Designing a minibinder against Lectin-33A

The target is Lectin-33A from Drosophila busckii: MYRFLCFLAILSLFSGLEAGCPPYFSRVGPKCYHVSLEKVNWFVADRRCRAMNATLMVFENETDREHTTDLLIKRDVPFNNDWRDAVWIGGNTLGLPREFVLSNDGGALPFTPWLPGEPNSKDEECIDYFRRAEKFGYNDAPCLSLFPFVCQTKALSKV

The starting design is a 65-residue minibinder: MTITAKQEKIGDVLRIEFEIRMDDGSVYRKVLEYPGNVDLLPEEDVEDIADLILLNYQQRQARLQ

Computed backbone of the complex, before any changes:
């Protein structure tokens, strides 16, 4: 009796490890995500992701954006058609002439689903993500604004 | 290549000046200004900004080569 129950408990733990994501990360396709609802500036968000051996979230394509957004809604990220309800994105234009680049290596963003009319301000050098008029997209934002953040890393293949 | 930073508050504006010194002695300066009565940032945050500016500058220089 108890050996059967121990086996089920061990199998449940290994199922989490076999998902190929670190602790506190959830898998969506080839990537793992950690959602933090704590509101911090972009630099703190970036540093916290690096401390987890991860980077701030960016979208690879429209399908990735849709699937990841569904996860964020399930994790209680409040997308209320209001710029105050945004999450940070792993892109910035710091020290550059209006060129947005990846936080981890300074390379080109793979996909830039800007909201209509964005980016629109020289002084907003970070990227956030929110819903406006029922459409989701990127927006240029002041880097010292306080928003929730999402960390991503590659999912490991199963053995 | 090195980068230094200094910050000051001028009225309601936080001003952070970064200076990148190249190995050949040339200097690049960048100023960031944050309105809205933002307090001086912790040193850790200023260092992160400096590291990002340096990374972005180096990557752009590599692309222009």
């Amino acid at each position: 009796m108890y050996r059967f129950l121990c086996f089920l408990a061990i199998l449940s733990l290994f199922s989490g490890l076999e998902a190929g994501c670190p602790p506190y990360f959830s898998r969506v396709g080839p990537k793992c995500y950690h959602v933090s609802l704590e509101k911090v500036n972009w630099f703190v968000a970036d540093r916290r992701c690096r401390a987890m051996n991860a980077t701030l979230m960016v979208f690879e394509n429209e399908t990735d954006r849709e699937h990841t957004t569904d996860l964020l809604i399930k994790r209680d990220v409040p997308f209320n058609n209001d710029w105050r309800d945004a999450v940070w994105i792993g892109g910035n234009t710091l020290g550059l002439p209006r060129e947005f680049v990846l936080s981890n290596d300074g390379g080109a963003l793979p996909f830039t689903p800007w909201l209509p009319g964005e980016p629109n301000s020289k002084d907003e050098e970070c990227i956030d993500y929110f819903r406006r008029a029922e459409k989701f997209g990127y927006n240029d934002a002041p880097c010292l604004s306080l928003f929730p953040f999402v960390c991503q890393t590659k999912a490991l293949s199963k053995v | 290549m090195t980068i230094t930073a200094k910050q000051e508050k001028i009225g309601d504006v936080l001003r952070i000046e970064f200076e990148i010194r190249m190995d050949d002695g040339s200097v690049y300066r960048k100023v960031l200004e944050y309105p809205g009565n933002v307090d001086l940032l912790p040193e850790e945050d200023v260092e992160d900004i400096a590291d990002l500016i340096l990374l972005n500058y180096q990557q752009r220089q590599a692309r222009l080569q």

Every complex described here is a model, and every binding outcome is a prediction drawn from those models rather than a measurement.

Design 1. We change isoleucine 53 to valine in the binder's helix, and computed binding stays about level. Ile53 rests against Leu94 and Gly95 in a target loop, whereas the shorter valine reaches only Leu94. The binder's Asp45 also loses its hydrogen bond to target Asn41. These losses seem affordable, and the starting design remains our template, the best so far, on which the next replacement is made.

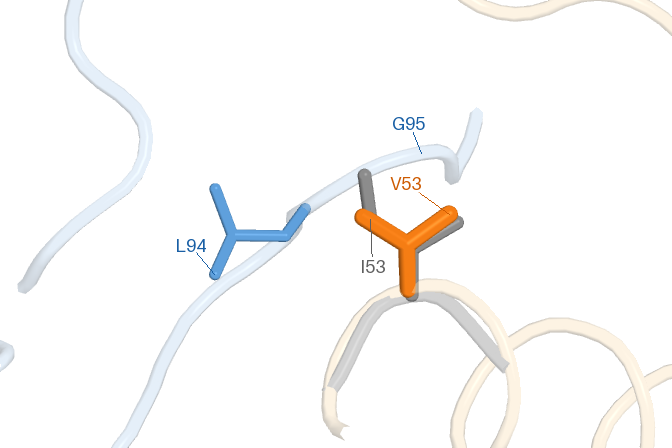
Isoleucine 53 to valine beside target Leu94 and Gly95, with the old side chain gray, the new one orange and target residues blue. Here and below, any dashes link polar atoms that lie close in one sampled model; the text goes by what most predictions agree on, which may be fewer bonds.

Design 2. Changing leucine 55 to arginine, also in the helix, makes little difference in silico. Arginine keeps the leucine's contact with target Asp105 and adds hydrogen bonds to the backbone of Ser103 and Asn104. Meanwhile, the binder's Lys30, Val38 and Asp45 let go of target Gly95, Leu144 and Asn41, respectively. Gains and losses may cancel, and we keep the template.

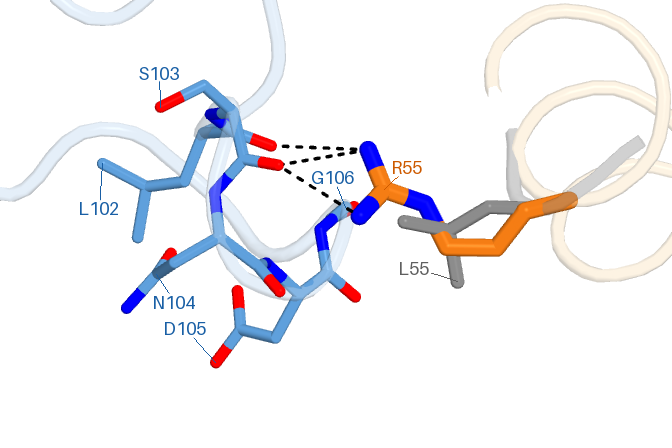
Leucine 55 to arginine, with the target stretch from Leu102 to Gly106.

Design 3. With asparagine 56 to leucine, the binder is predicted to bind worse. From the helix, Asn56 hydrogen bonds to target Asn92 and the backbone of Leu94, and touches Leu96. A leucine side chain cannot form such bonds and lies against Ser103 instead. The pose shifts: the binder's Tyr28 and Lys30 find new partners, while its Val38 loses target Leu144. The asparagine's amide probably helps hold the binder in register, so it stays.

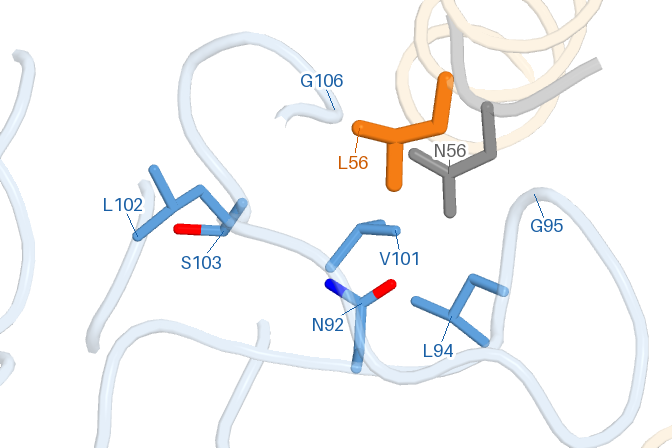
Asparagine 56 to leucine among target Asn92, Leu94, Gly95 and Ser103.

Design 4. Two replacements come together, leucine 32 to alanine and glutamine 59 to alanine, and the design outperforms the template in silico. On the binder's third strand, position 32 gives up its contact with target Leu94. In the helix, Ala59 sits against target Gly106, as the glutamine did. Smaller side chains may let the surfaces settle together, but the contacts show no obvious gain, and we cannot say which alanine matters. Both go into the new template.

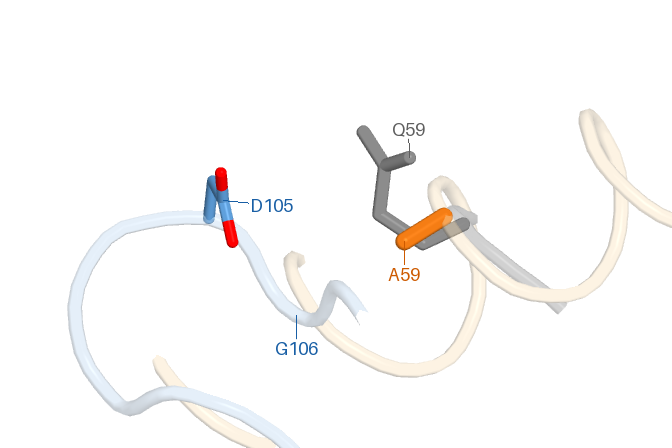
Glutamine 59 to alanine next to target Asp105 and Gly106.

Design 5. Next is lysine 30 to arginine, on the third strand, which leaves predicted binding essentially unchanged. Both side chains touch target Gly95, and arginine adds a hydrogen bond to its backbone. A bond that competes with water may bring little net benefit. The template keeps its lysine.

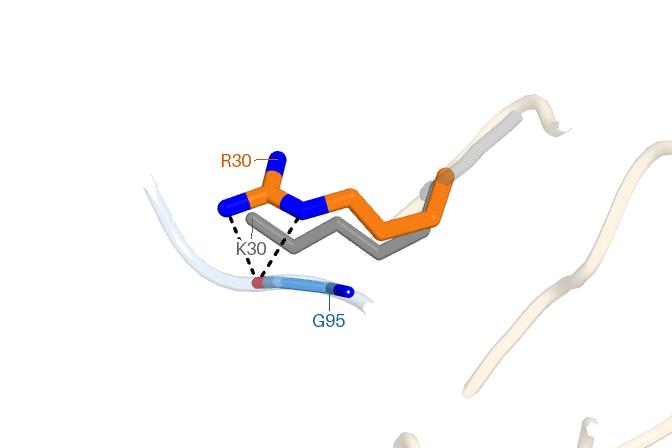
Lysine 30 to arginine beside target Gly95.

Design 6. We pair glutamate 44 to leucine with leucine 55 to lysine, and computed binding drops sharply. At helix position 44, a salt bridge to target Arg47 gives way to contact with Phe43. Lys55 bonds to the backbone of target Ser103 and Asn104, much as arginine did. The binder's Glu43 and Lys30 gain contacts, but its Asp45 also loses its bridge to Arg47, and its Leu41 leaves target Leu144. Weaker charge pairing around Arg47 could contribute, although neither replacement is isolated. We take neither forward.

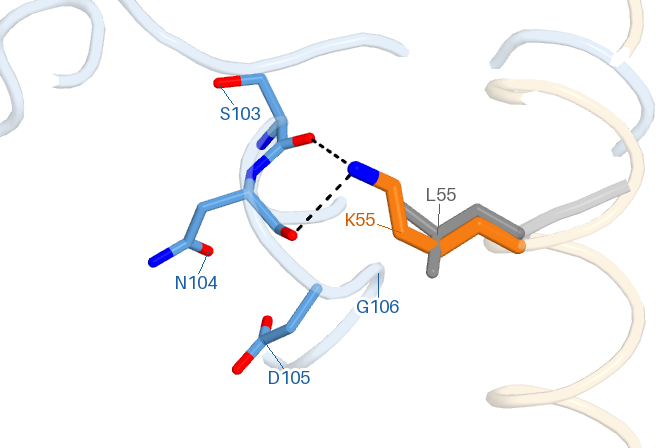
Leucine 55 to lysine, with target Ser103, Asn104, Asp105 and Gly106.

Design 7. Isoleucine 53 to aspartate, together with arginine 63 to glutamine, performs about like the template in silico. Asp53 still touches target Leu94 and Gly95 and adds a hydrogen bond to the Gly95 backbone. Near the helix's far end, Gln63 loses the arginine's salt bridge to target Glu99 and its bond to the Gly106 backbone. The binder's Ile49 also takes over from Leu52 against target Leu94. The effects may offset one another or may each be small, and the template stands.

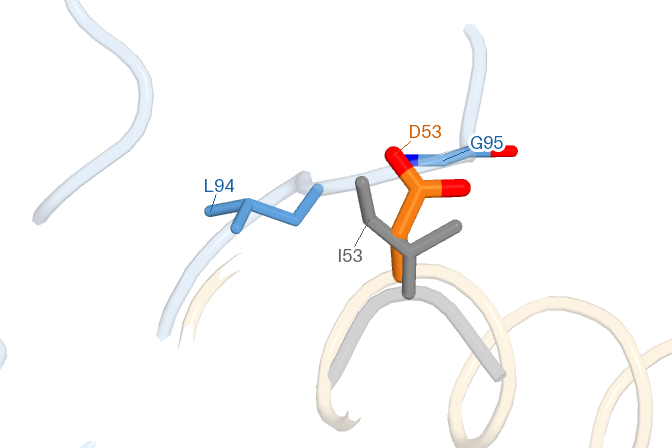
Isoleucine 53 to aspartate beside target Leu94 and Gly95.

Design 8. On its own, glutamate 44 to glutamine is expected neither to help nor to hurt. Glutamine has a similar shape without the charge, so it stays against target Arg47 but forms no salt bridge. That bridge appears dispensable here, perhaps because the binder's Asp45 and Asp48 also pair with Arg47. The loss of this bridge alone is therefore unlikely to explain design 6. We retain Glu44.

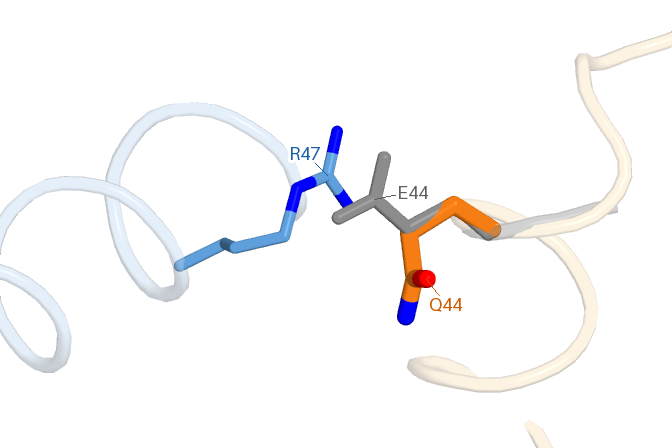
Glutamate 44 to glutamine facing target Arg47.

Design 9. Combining tyrosine 34 to isoleucine with asparagine 56 to proline gives a design predicted to bind far worse. The modeling finds no reliable placement for the binder, so we have no new contacts to read. In the template, Tyr34 on the third strand leans on target Leu144, and Asn56 bonds to Asn92 and Leu94. Proline lacks that side-chain amide and tends to break helices, making it a plausible cause, though the isoleucine may contribute. Both are dropped.

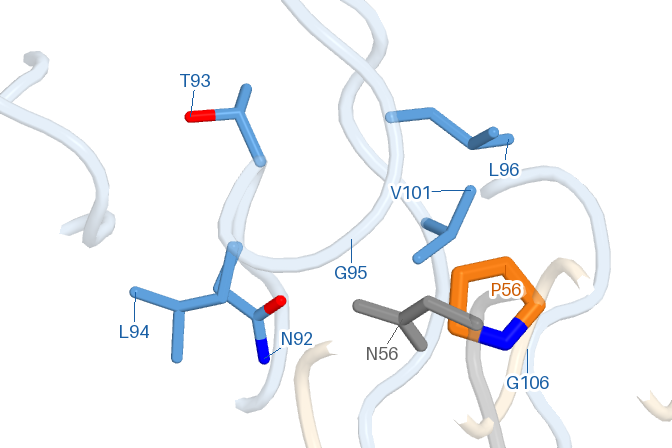
Asparagine 56 to proline, with target Asn92 through Leu96, Val101 and Gly106.

Design 10. Now glutamate 44 to glutamine accompanies isoleucine 49 to leucine, and computed binding hardly moves. Gln44 again touches target Arg47 without a salt bridge. In the helix, Leu49 keeps the isoleucine's contact with target Phe43 and also reaches Leu94. This greasy patch seems to accept either isomer in this setting, and the template is unchanged.

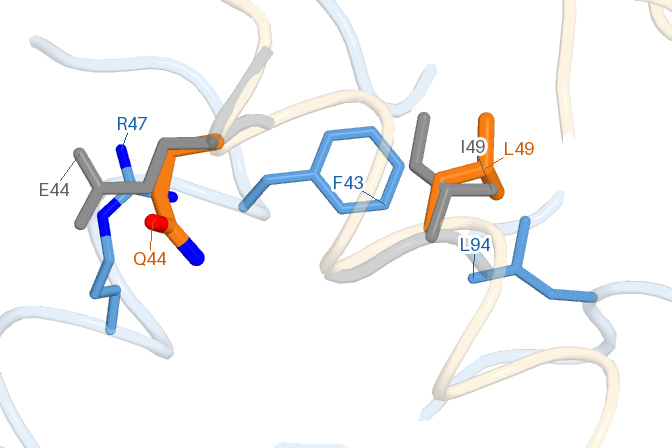
Isoleucine 49 to leucine and glutamate 44 to glutamine, with target Phe43, Arg47 and Leu94.

Design 11. For leucine 55 to phenylalanine, the prediction is much worse binding. The ring keeps contact with target Asp105 and extends to Gly106, so the contacts alone do not explain the drop. Since the long, flexible arginine was tolerated on the starting design, we might infer that a broad, rigid ring fits poorly against this polar loop. Leucine stays.

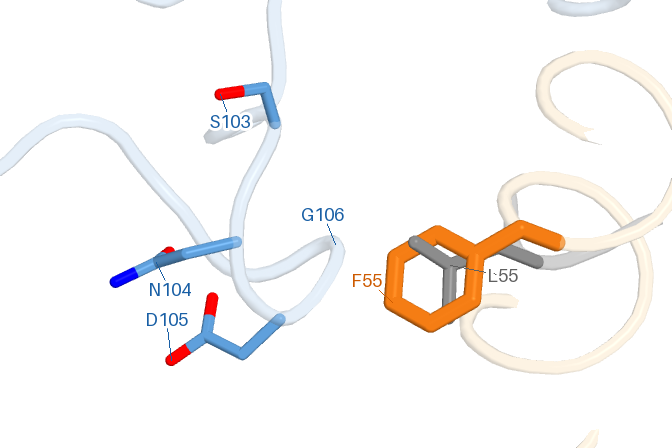
Leucine 55 to phenylalanine alongside target Ser103 through Gly106.

Design 12. With leucine 52 to isoleucine and alanine 59 to serine, the design underperforms in silico. Ile52, in the middle of the helix, meets the same target residues as leucine: Trp42, Phe43 and Leu94. Ser59 stays against target Gly106 and adds hydrogen bonds to the backbone there and at Asp105. Isoleucine's branching may fit less well, or burying serine's hydroxyl may cost more than its bonds return. We cannot separate the two, and keep neither.

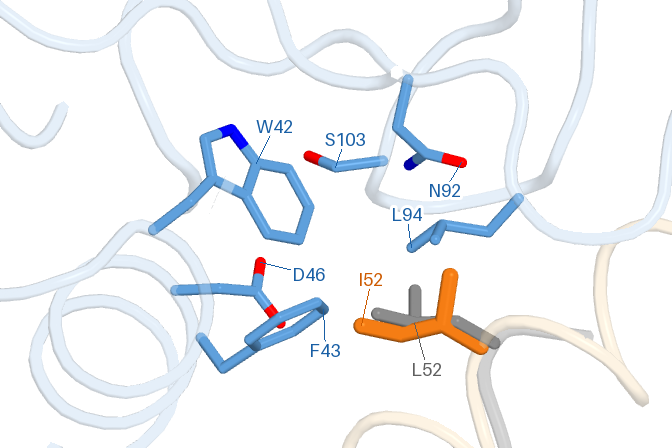
Leucine 52 to isoleucine among target Trp42, Phe43, Asp46 and Leu94.

Design 13. We change aspartate 45 to methionine, and computed binding goes up. In the template, Asp45 sits early in the helix and forms a salt bridge with target Arg47. Methionine instead lies against target Asn41 and Phe43. Its flexible, nonpolar side chain probably extends the hydrophobic cover that the binder's Ile49 and Leu52 give Phe43, while Glu44 and Asp48 still pair with Arg47. This design becomes the template.

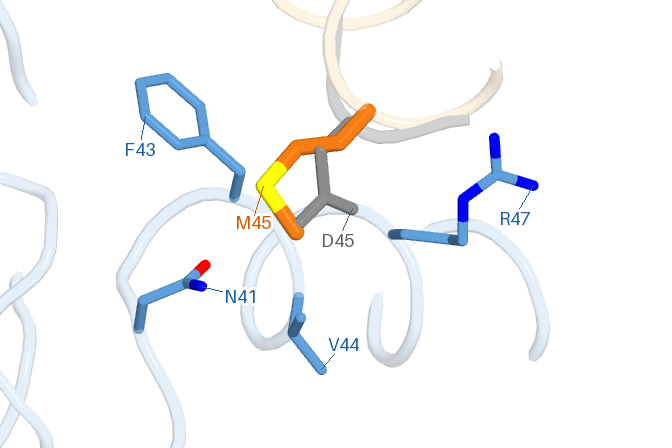
Aspartate 45 to methionine, with target Asn41, Phe43, Val44 and Arg47.

Design 14. Putting isoleucine 49 to leucine together with arginine 63 to glutamine is expected to hurt badly. Leu49 again touches target Phe43 and Leu94. Gln63 only grazes target Glu99, losing the salt bridge and the bond to the Gly106 backbone. Each replacement appeared earlier in a pair that changed little, so these contacts do not account for the size of the drop. The combination may matter, or Met45, a helical turn from position 49, may alter the fit. The template stands.

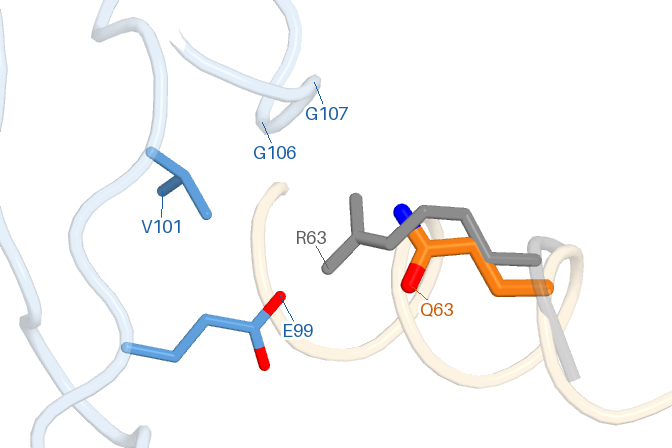
Arginine 63 to glutamine near target Glu99, Val101, Gly106 and Gly107.

Design 15. Made alone, isoleucine 53 to aspartate is predicted to bind worse. Aspartate bonds to the backbone of target Gly95 but loses the isoleucine's packing against Leu94 and Gly95, while the binder's Tyr34 gains contact with target Phe43. In design 7, with a second replacement and an earlier template, aspartate kept that packing. Valine in design 1 also kept Leu94, which suggests that covering this leucine matters more than adding a bond. We keep Ile53.

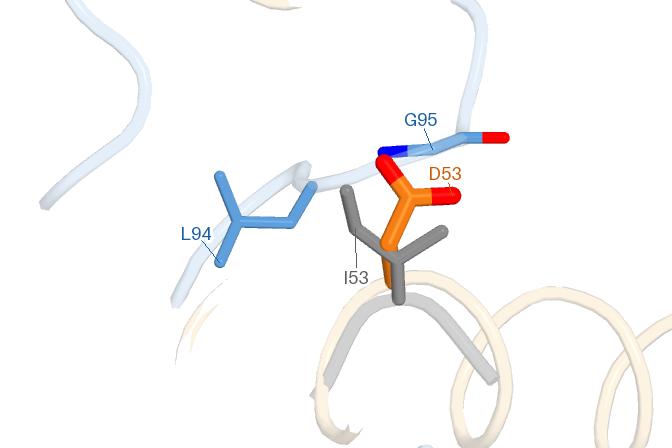
Isoleucine 53 to aspartate, with target Leu94 and Gly95.

Design 16. Lysine 30 to arginine joins asparagine 56 to glutamine, and predicted binding holds roughly steady. Where the lysine only brushes target Gly95, Arg30 bonds to the backbone of Thr93 and Leu94, touches Pro97 and pairs with Glu125. Gln56 preserves the hydrogen bond to target Asn92, moves its backbone bond from Leu94 to Gly95, and touches Val101. Keeping an amide may be why it fares better than leucine did, although Arg30 could be compensating. Neither is adopted.

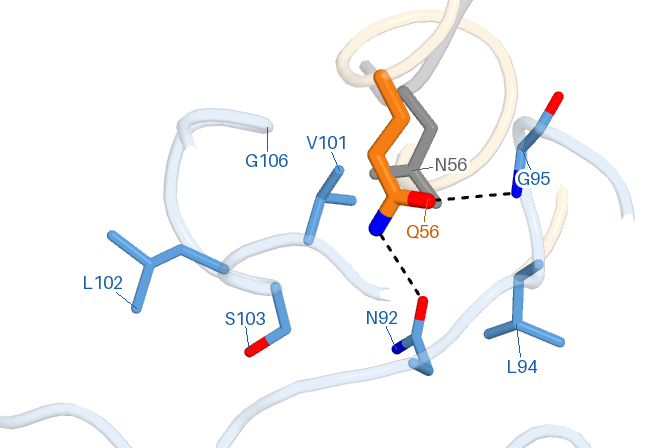
Asparagine 56 to glutamine among target Asn92, Leu94, Gly95 and Val101.

Design 17. When we combine glutamate 44 to glutamine with asparagine 56 to valine, computed binding falls steeply. The binder takes a different pose, with Gln44 making no stable target contact and Val56 touching the target's Leu17. Gln44 made little difference twice on the previous template, so suspicion falls on valine, which cannot form the asparagine's side-chain bonds and suits helices poorly. That remains an inference, since Met45 now neighbors position 44. We discard both.

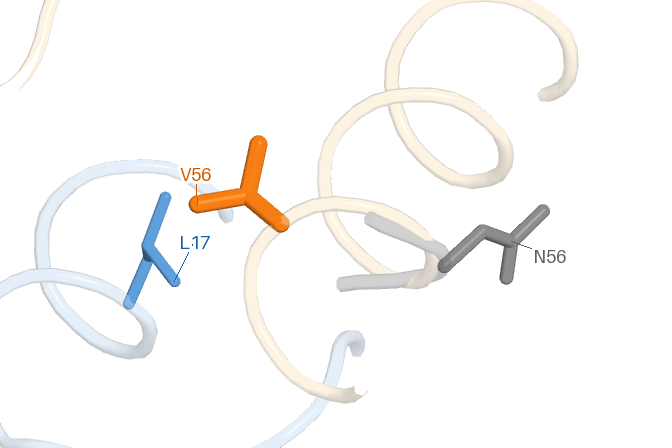
Asparagine 56 to valine near target Leu17, with the old binder laid onto the new pose.

Design 18. The pairing of lysine 30 to leucine with isoleucine 53 to proline underperforms by a wide margin in silico. No trustworthy arrangement of the complex emerges. Lys30 had little contact to lose, whereas Ile53 rested on target Leu94 and Gly95. A proline there could distort the helix that carries most of the interface, though the leucine's share is unknown. Neither is kept.

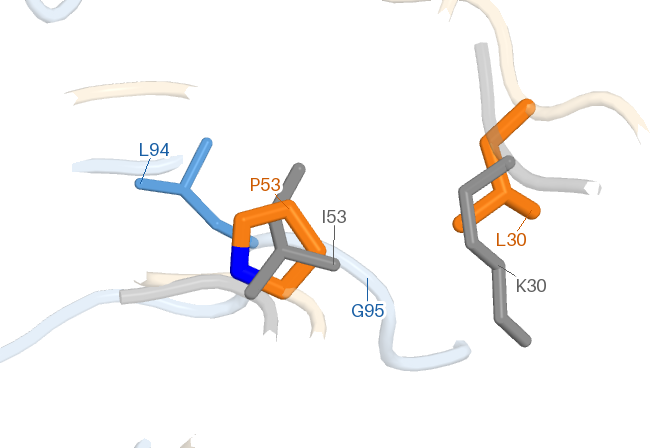
Isoleucine 53 to proline and lysine 30 to leucine, with target Leu94 and Gly95.

The best overall is design 13, which carries leucine 32 to alanine, aspartate 45 to methionine and glutamine 59 to alanine. Its interface is modeled with confidence, and it is predicted to bind far better than the starting design.

Its sequence is: MTITAKQEKIGDVLRIEFEIRMDDGSVYRKVAEYPGNVDLLPEEMVEDIADLILLNYQARQARLQ

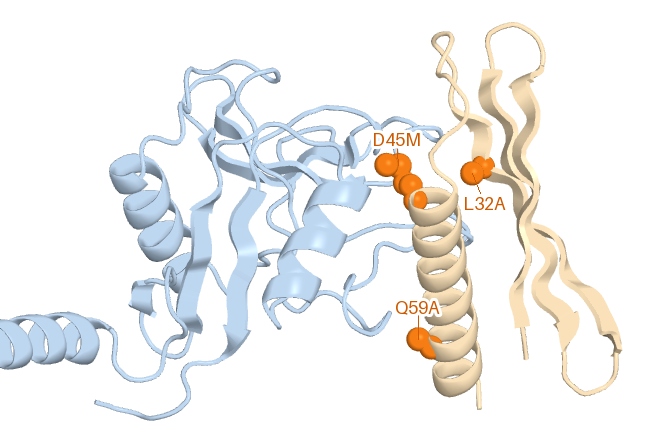
The whole final complex, with the target pale blue, the binder pale orange and the side chains that differ from the start as orange spheres.

So what does this target want? The predictions favor an unbroken helix with a hydrophobic center. The binder's Met45, Ile49, Leu52 and Ile53 cover the patch formed by target Trp42, Phe43 and Leu94, and methionine at 45 is the only replacement predicted to help on its own. Beside that center, position 56 appears to need an amide that can bond to target Asn92 and the nearby backbone: asparagine, or possibly glutamine.

Around the edges, the favored model sets the binder's Glu44 and Asp48 against target Arg47, with Asp48 also reaching Arg50, although the charge at 44 seems optional. The binder's Arg60 and Arg63 pair with target Glu99, and its Tyr34, Val38 and Leu41 gather around target Leu144. Leu55 of the binder rests on target Asp105, and small side chains at 32 and 59 are favored as a pair.

The predictions argue against phenylalanine at 55, aspartate alone at 53, nonpolar residues at 56 and, judging from paired replacements, proline within the helix. They also caution against assuming that an added hydrogen bond improves a design, or that a replacement tolerated in one setting will be tolerated in another.